Designing a nanobody against a Lunatimonas response regulator receiver domain

The surface this nanobody covers is a helix near the C-terminus of a response regulator receiver domain from Lunatimonas, along with a neighbouring strand and loops. Charged and hydrophobic side chains lie side by side there. Nothing here was measured: the structures and all effects on binding are model predictions.

Target: MKSTFSTLIVDDDKLALHYIMRRAKETLIPGDFHVAENGKEAIDKLEDLSDDTDQVLVLLDLNMPVMTGWDFLDLLTGKPYKEKTLVVIVTSSTSQIDKDRSKKYKEVIGYIEKPLATETLREVLYLFDNNLIVTKPD

Starting nanobody: QVQLVESGGGLVQPGGSLRLSCAASRSSISTRIVGWYRQAPGKERESVASHFTYLNNKYADSVKGRFTISRDNAKNTVYLQMNSLKPEDTAVYYCTTYDPATREQSWGQGTQVTVSS

Co-folded model of the target and the binder:
Amino acid sequence: MKSTFSTLIVDDDKLALHYIMRRAKETLIPGDFHVAENGKEAIDKLEDLSDDTDQVLVLLDLNMPVMTGWDFLDLLTGKPYKEKTLVVIVTSSTSQIDKDRSKKYKEVIGYIEKPLATETLREVLYLFDNNLIVTKPD
Amino acid sequence: QVQLVESGGGLVQPGGSLRLSCAASRSSISTRIVGWYRQAPGKERESVASHFTYLNNKYADSVKGRFTISRDNAKNTVYLQMNSLKPEDTAVYYCTTYDPATREQSWGQGTQVTVSS
């Protein structure tokens, strides 16, 4: 049995998705990365990923048409796979109101202002990267 | 490379408290993930607590609500406040850092915590 996680990047802007995927490669942390361009696609993919992995990390943009990041978080609250889901908000919003609102969602473990730097993404992935073996000095 | 030196370990009765300190030198820890691991005799090393820059702190289920990790960037120091100590908390506790910019990892030498009557 293998402990696994997948990363789902949710953003309606294809250039933002491409940018974040490029940063992910730069981390040199192997991972199972998926993208979704809207909240509907994100929910469908998250459901599928939850069947195949132990945990799913969602990198979530707040400002999306039709289904906002907030709408996605509200929907997730009612889903059985929320227990496997951790969310890091990655957004252009610097609003303290948005930061405070995000804290009301148990699944949200971080709030990062865009652009998402490689080292910042590496910090996020550190939580899930079982290949980072810390060897104590003897 | 960051150099880490733990202190504050010792013998304490069940229900007691200890505060571990980890003094860092040679580099700032302000942009690093910092944490505490422990290893009891005959057991695998386990993560106890981690303090992140952009994420909430993380705790092992066995210590949640009893232990608190913190850092003081001005003193370049990491702390672990351990309350309501139990015999199963007996272990060598190690301070560690991870630099997400360079992937550098560093460990302290460890400090013994013994919880016994």

Numbering runs sequentially along each chain, without an antibody scheme. At the start, the binder's CDR2 lies against target Ile109, Glu123 and Leu127, while its CDR3 meets target Arg122 and Tyr126. Each candidate carries substitutions in the binder and is compared with the reference, the best design so far.

1. Does Thr53Glu/Leu55Met reduce the binder's affinity? In CDR2, Thr53 hydrogen-bonds to target Glu123 through side chain and backbone, and Leu55 rests on target Ile109, Val124 and Leu127. Yes, the predicted loss is large, and no reliable pose emerges. A carboxylate beside Glu123 may be repelled, but either substitution could be responsible.

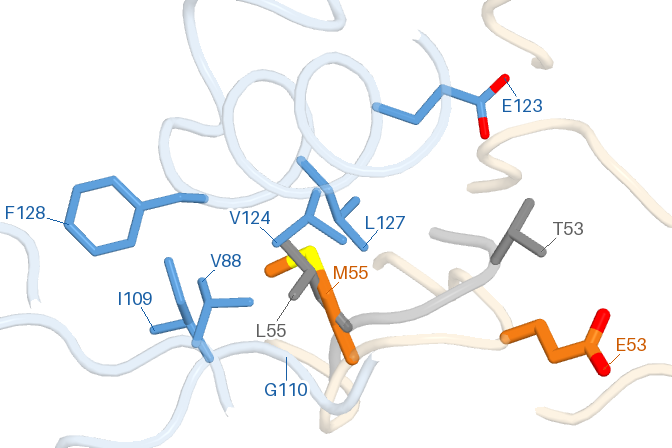
Thr53Glu/Leu55Met near target Ile109, Glu123, Val124 and Leu127, with old side chains gray, new ones orange and target residues blue. The close-ups each come from a single predicted structure, whose polar contacts are dashed; the discussion ignores those that don't recur across predictions.

2. What would you expect from Lys58Arg/Tyr98Asn? Lys58 in CDR2 lies on target Leu127, and Tyr98 in CDR3 on target Arg122 and Tyr126. Expect stronger binding, probably; this becomes the reference. The pose shifts, Asn98 hydrogen-bonds to Tyr126, and Arg58 only grazes the target. Binder Arg103, which started near the like-charged Arg122, gains a salt bridge to target Asp129. That pairing may help, though neither substitution can be credited alone.

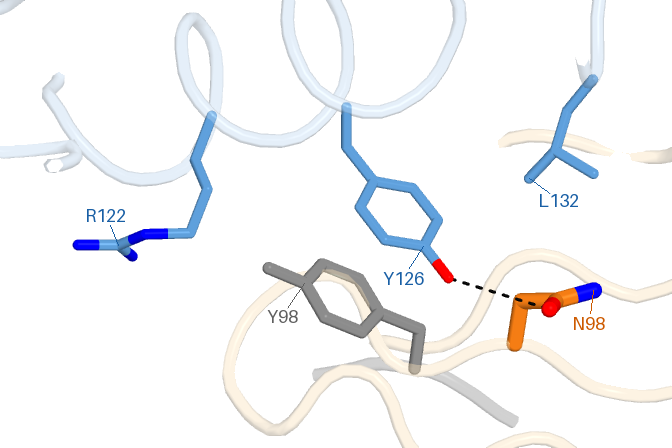
Tyr98Asn with target Arg122, Tyr126 and Leu132.

3. Would Asn56Met outcompete the reference? Asn56 in CDR2 packs against target Ile109, and their backbones share a hydrogen bond. No, it is predicted to lose. Met56 keeps both interactions and adds contact with target Val108, so the contacts do not explain the decline.

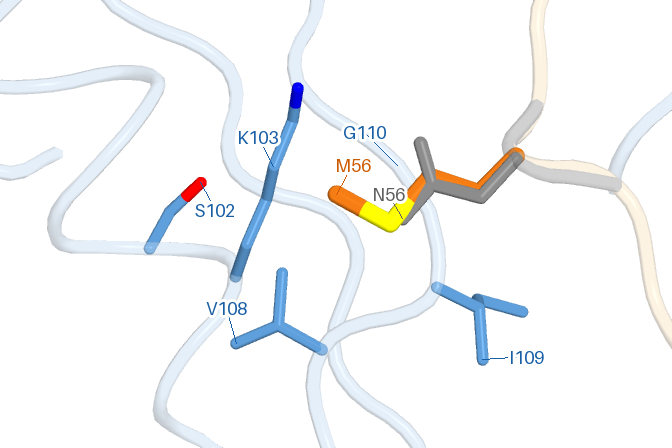
Asn56Met with target Val108, Ile109 and Gly110.

4. Does Phe52Gln reduce affinity? This CDR2 ring sits against target Glu123 and Leu127. Yes, sharply in the prediction, and the model cannot place the binder with confidence. A flexible, polar amide is probably a poor replacement for a nonpolar ring that fits against leucine and the carbon stem of glutamate.

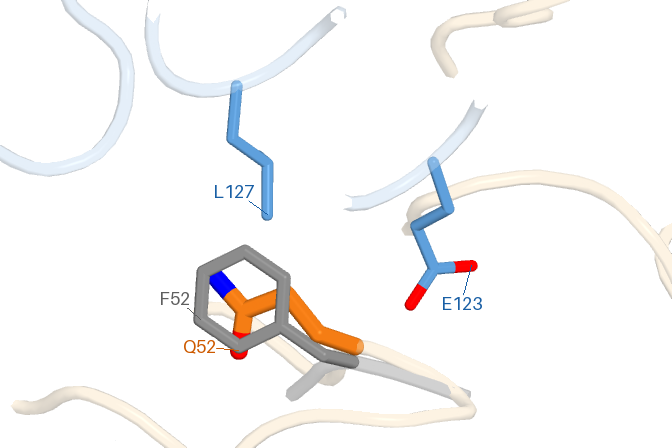
Phe52Gln with target Glu123 and Leu127.

5. What should we expect from Asn56Tyr, at the residue whose only steady partner is target Ile109? Expect much stronger binding, by the model's estimate; this is the new reference. The pose shifts, and Tyr56 keeps the backbone bond, packs against target Lys103, Ile109, Gly110 and Tyr111, and hydrogen-bonds to target Ser102. A rigid ring with a polar tip seems to bridge the target's strand and the adjacent helix as methionine did not.

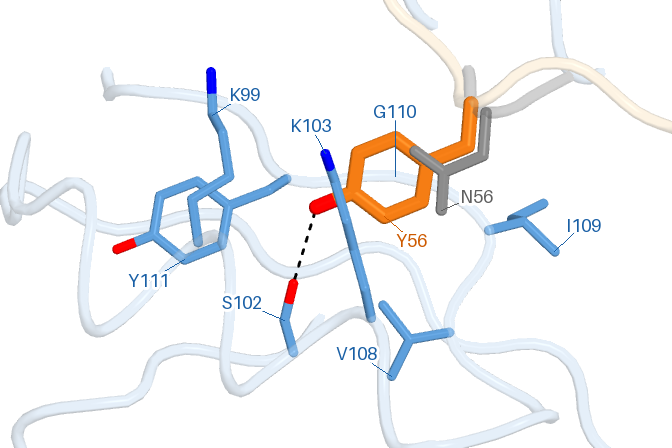
Asn56Tyr with target Ser102, Lys103, Ile109, Gly110 and Tyr111.

6. Would Phe52Tyr/Thr53Lys outcompete the reference? Phe52 now touches target Glu123, Tyr126 and Leu127, and Thr53 bonds to Glu123 through its backbone. No, it is predicted to lose badly. In a shifted pose, Tyr52 keeps Leu127 and bonds to the backbone of target Leu132, but leaves Glu123 and Tyr126. Lys53 forms no salt bridge, and binder Leu55 loses its hold on Glu123 and Leu127. The pair apparently unseats CDR2.

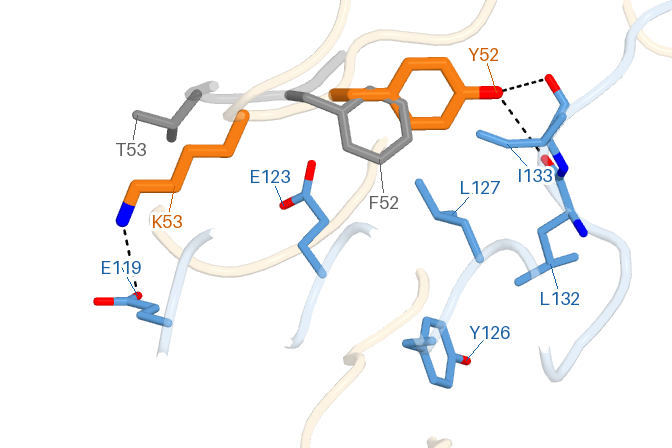
Phe52Tyr/Thr53Lys with target Glu123, Tyr126, Leu127 and Leu132.

7. Does Pro100Asp reduce affinity, given that this CDR3 proline only brushes target Arg122? Yes, predicted binding weakens. Asp100 finds no lasting partner, not even that arginine, although binder Tyr37 and Gln105 gain hydrogen bonds to target Asn130. Proline may matter by stiffening the loop, which contacts alone would not reveal.

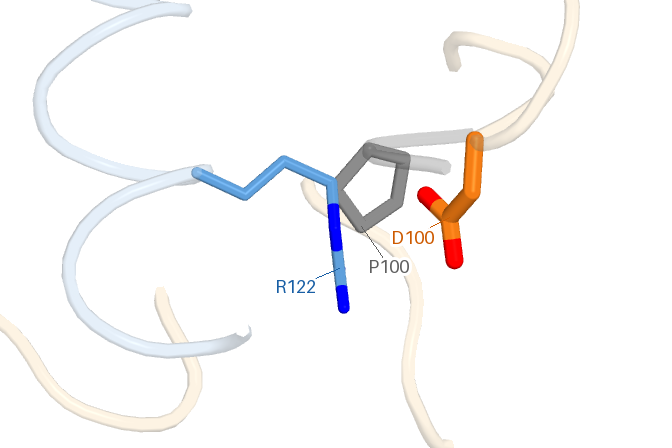
Pro100Asp with target Arg122.

8. What would you expect from Ser50Val/Asn98Tyr? Ser50 in CDR2 lightly touches target Tyr126 and Leu132, and Asn98 rests on Tyr126. Expect roughly unchanged binding in the model, so the reference stays. Both new residues pack against Tyr126, and Tyr98 hydrogen-bonds to target Asp129. However, binder Phe52 and Leu55 lose target Leu127, so gains and losses may cancel.

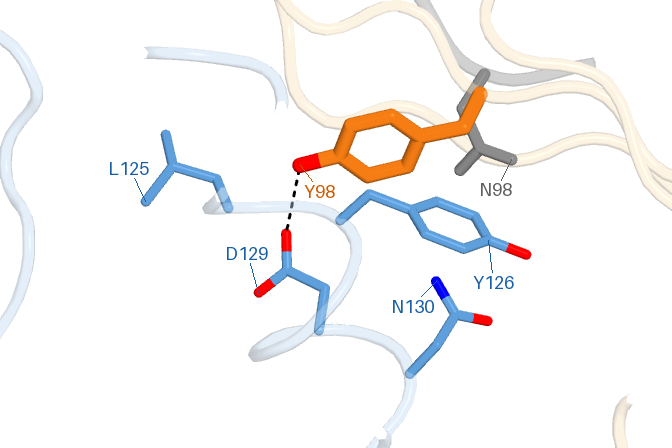
Asn98Tyr with target Leu125, Tyr126, Asp129 and Asn130.

9. Would Phe52Val/Tyr56Gln outcompete the reference? Phe52 covers target Glu123, Tyr126 and Leu127, while Tyr56 spans target Ser102, Lys103 and Ile109 through Tyr111. No, it is predicted to fall far behind, with no dependable pose. Removing both rings probably strips away much of CDR2's packing, though we cannot divide the cost between them.

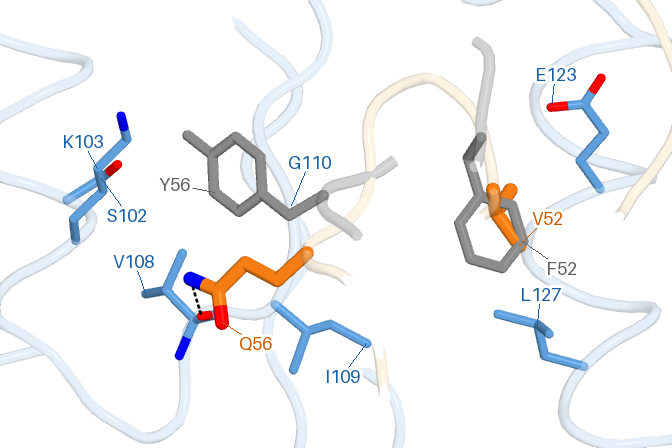
Phe52Val/Tyr56Gln with target Ser102, Lys103, Ile109, Glu123 and Leu127.

10. Does Thr53Asp/Pro100Phe reduce affinity? Thr53 offers its backbone to target Glu123, and Pro100 just reaches target Arg122. Yes, the computed drop is large, and the binder's placement becomes uncertain. An acid beside Glu123 and a loop without its proline are both suspects. Still, the candidate with Lys53 also lost, so charge may not be the whole story.

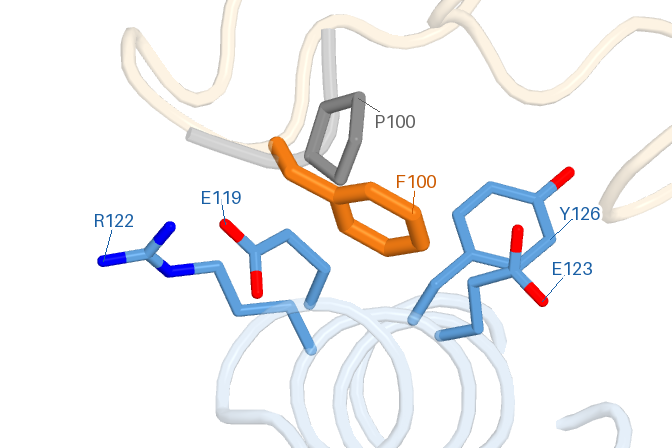
Pro100Phe laid onto the reference's pose, with target Glu119, Arg122, Glu123 and Tyr126.

11. What should we expect from Ala101Val, where the CDR3 alanine makes only glancing contact with target Arg122? Expect about the same predicted binding, and no change of reference. Val101 does pack against the arginine, but a small contact with a long, flexible side chain is probably worth little.

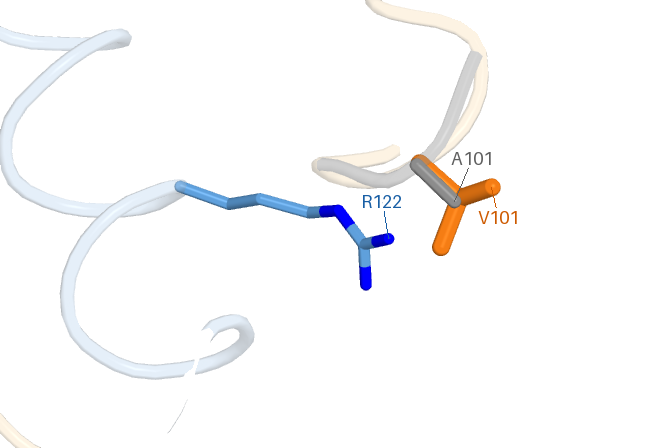
Ala101Val with target Arg122.

12. Would Phe52Trp/Gln105Pro outcompete the reference? Phe52 lies on target Glu123, Tyr126 and Leu127, and Gln105 in CDR3 skims target Asn130. No, the model puts it far behind and finds no convincing pose. Tryptophan may be too bulky for this site, or proline may distort the end of CDR3.

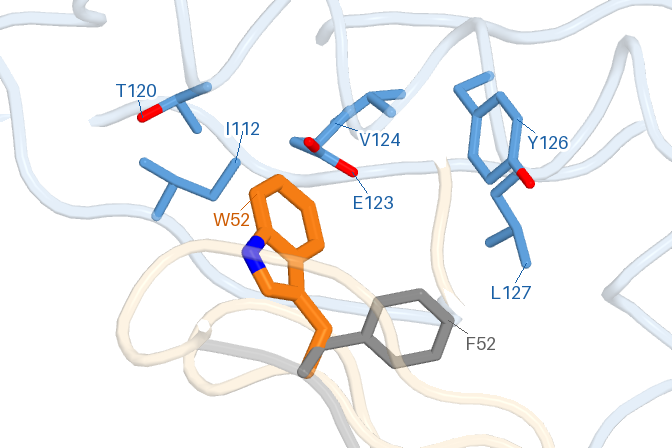
Phe52Trp with target Glu123, Val124, Tyr126 and Leu127.

13. Does Phe52Asn/Leu55Lys reduce affinity? Both original residues pack against target Glu123 and Leu127. Phe52 also meets target Tyr126, while Leu55 meets target Val124 and bonds to Glu123 through its backbone. Yes, predicted binding falls steeply, leaving no trustworthy pose. An amide and a charge probably pay heavily for giving up water to sit against valine and leucine.

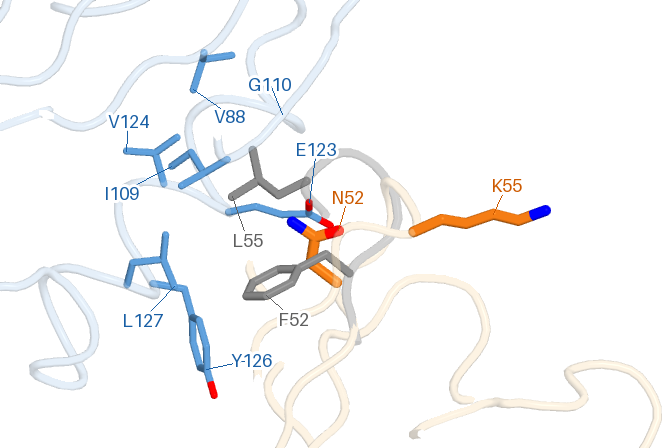
Phe52Asn/Leu55Lys laid onto the reference's pose, with target Glu123, Val124, Tyr126 and Leu127.

14. What would you expect from Tyr56Leu? The tyrosine bonds to target Ser102 and the Ile109 backbone, and covers target Lys103 and Ile109 through Tyr111. Expect much weaker binding, most likely. The pose moves, and Leu56 retains only the packing and backbone bond with Ile109. As with methionine, hydrophobicity alone seems no match for tyrosine's reach, flat face and hydroxyl.

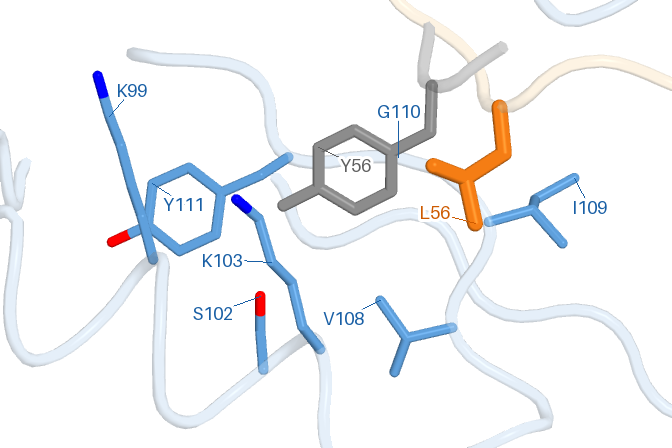
Tyr56Leu with target Ser102, Lys103, Ile109, Gly110 and Tyr111.

15. Would Tyr54Asn outcompete the reference? Tyr54 in CDR2 lies across target Glu119, Thr120 and Glu123, bonding to the last through its backbone. No, it is predicted to lose by a wide margin, and no clear pose is found. Asparagine could still supply the backbone bond, so the likelier loss is the ring's fit against the start of the helix.

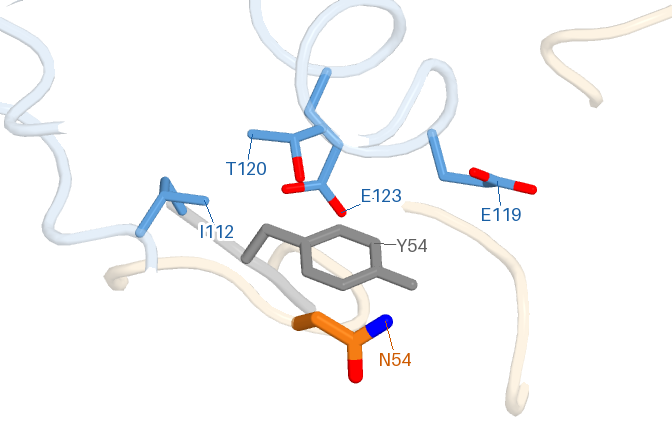
Tyr54Asn laid onto the reference's pose, with target Glu119, Thr120 and Glu123.

16. Does Asn98Tyr/Ala101Val reduce affinity? Asn98 rests on target Tyr126, and Ala101 grazes target Arg122. No, it raises predicted affinity, and this candidate becomes the reference. Tyr98 packs against target Leu125, Tyr126 and Asp129 and hydrogen-bonds to Asp129, while Val101 only brushes Arg122. Binder Tyr37 gains bonds to target Tyr126 and Asn130, and binder Ser50 to Tyr126, though Phe52 and Leu55 lose target Leu127. Valine cannot make that Ser50 bond, which may explain why candidate 8 only tied. Ala101Val alone also tied, but Asn98Tyr is not tested alone, so the credit goes to the pair.

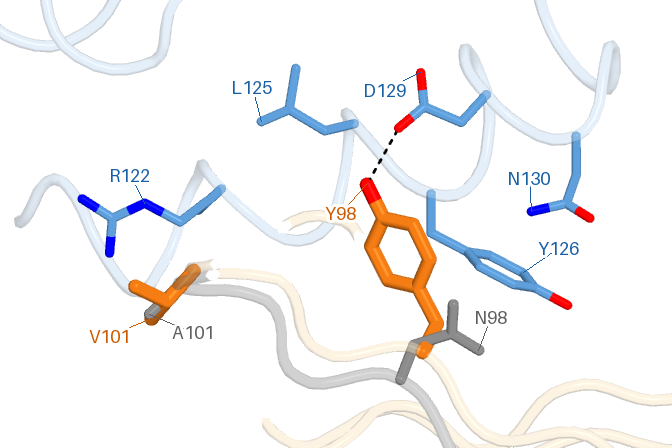
Asn98Tyr/Ala101Val with target Arg122, Leu125, Tyr126, Asp129 and Asn130.

17. What should we expect from Tyr54Trp/Tyr56Phe? Tyr54 covers target Glu119, Thr120 and Glu123, while Tyr56 bonds to target Ser102 and packs from Lys103 across to Tyr111. Expect far weaker binding in the model, which settles on no firm pose. Phenylalanine lacks the hydroxyl for Ser102, and tryptophan may fit the helix poorly; either could account for the loss.

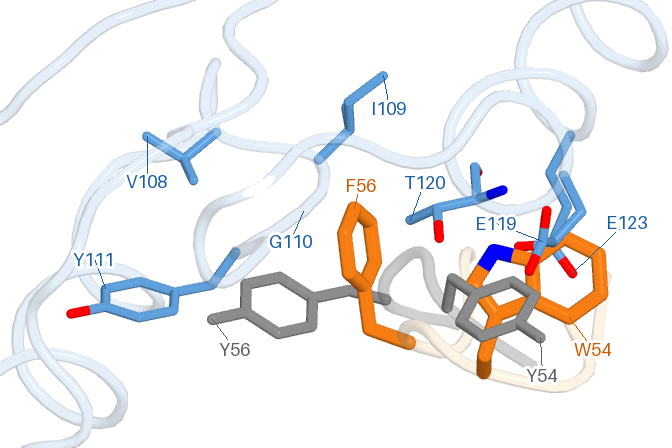
Tyr54Trp/Tyr56Phe laid onto the reference's pose, with target Ile109, Tyr111, Glu119, Thr120 and Glu123.

The best design overall is candidate 16, predicted to bind far better than the start and with a confidently modelled interface. It carries Asn56Tyr, Lys58Arg and Ala101Val, with position 98 back at its original tyrosine.

Final nanobody: QVQLVESGGGLVQPGGSLRLSCAASRSSISTRIVGWYRQAPGKERESVASHFTYLYNRYADSVKGRFTISRDNAKNTVYLQMNSLKPEDTAVYYCTTYDPVTREQSWGQGTQVTVSS

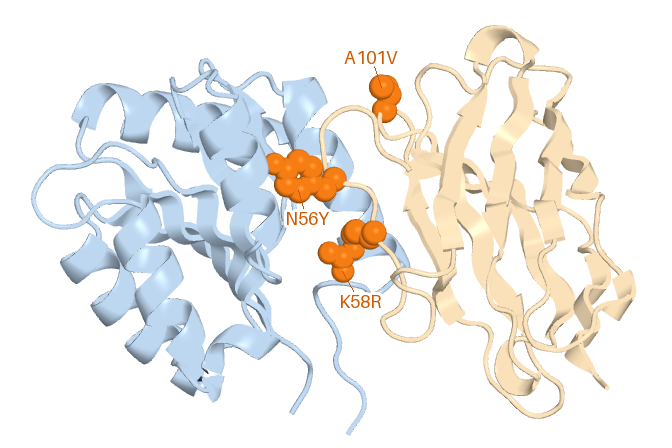
The final complex, with the target pale blue, the binder pale orange and side chains that differ from the start as orange spheres.

So what does this target want? The predictions favor a CDR2 built around three rings: Phe52 against target Glu123 and Tyr126, Tyr54 across target Glu119 and Thr120, and Tyr56 between target Ile109 and Ser102. Tyr56 is the clearest single gain. Binder positions 53 to 55 hold Glu123 through their backbones, with a small neutral threonine at 53 and a nonpolar leucine at 55, although those two side chains were only changed in pairs. Arg58 lies on target Leu127.

Further along the helix, the favored design uses polar partners: binder Tyr37 and Ser50 for target Tyr126, Tyr98 and Arg103 for target Asp129, and Tyr37 and Gln105 for target Asn130. It also keeps Pro100 beside target Arg122.

The predictions argue against replacing the rings at 52 and 54 with amides, placing an aliphatic side chain at 56, or putting aspartate at 100. With less certainty, since the evidence comes from pairs, they also discourage charges at 53 and 55 and swapping any of the three CDR2 rings for another aromatic.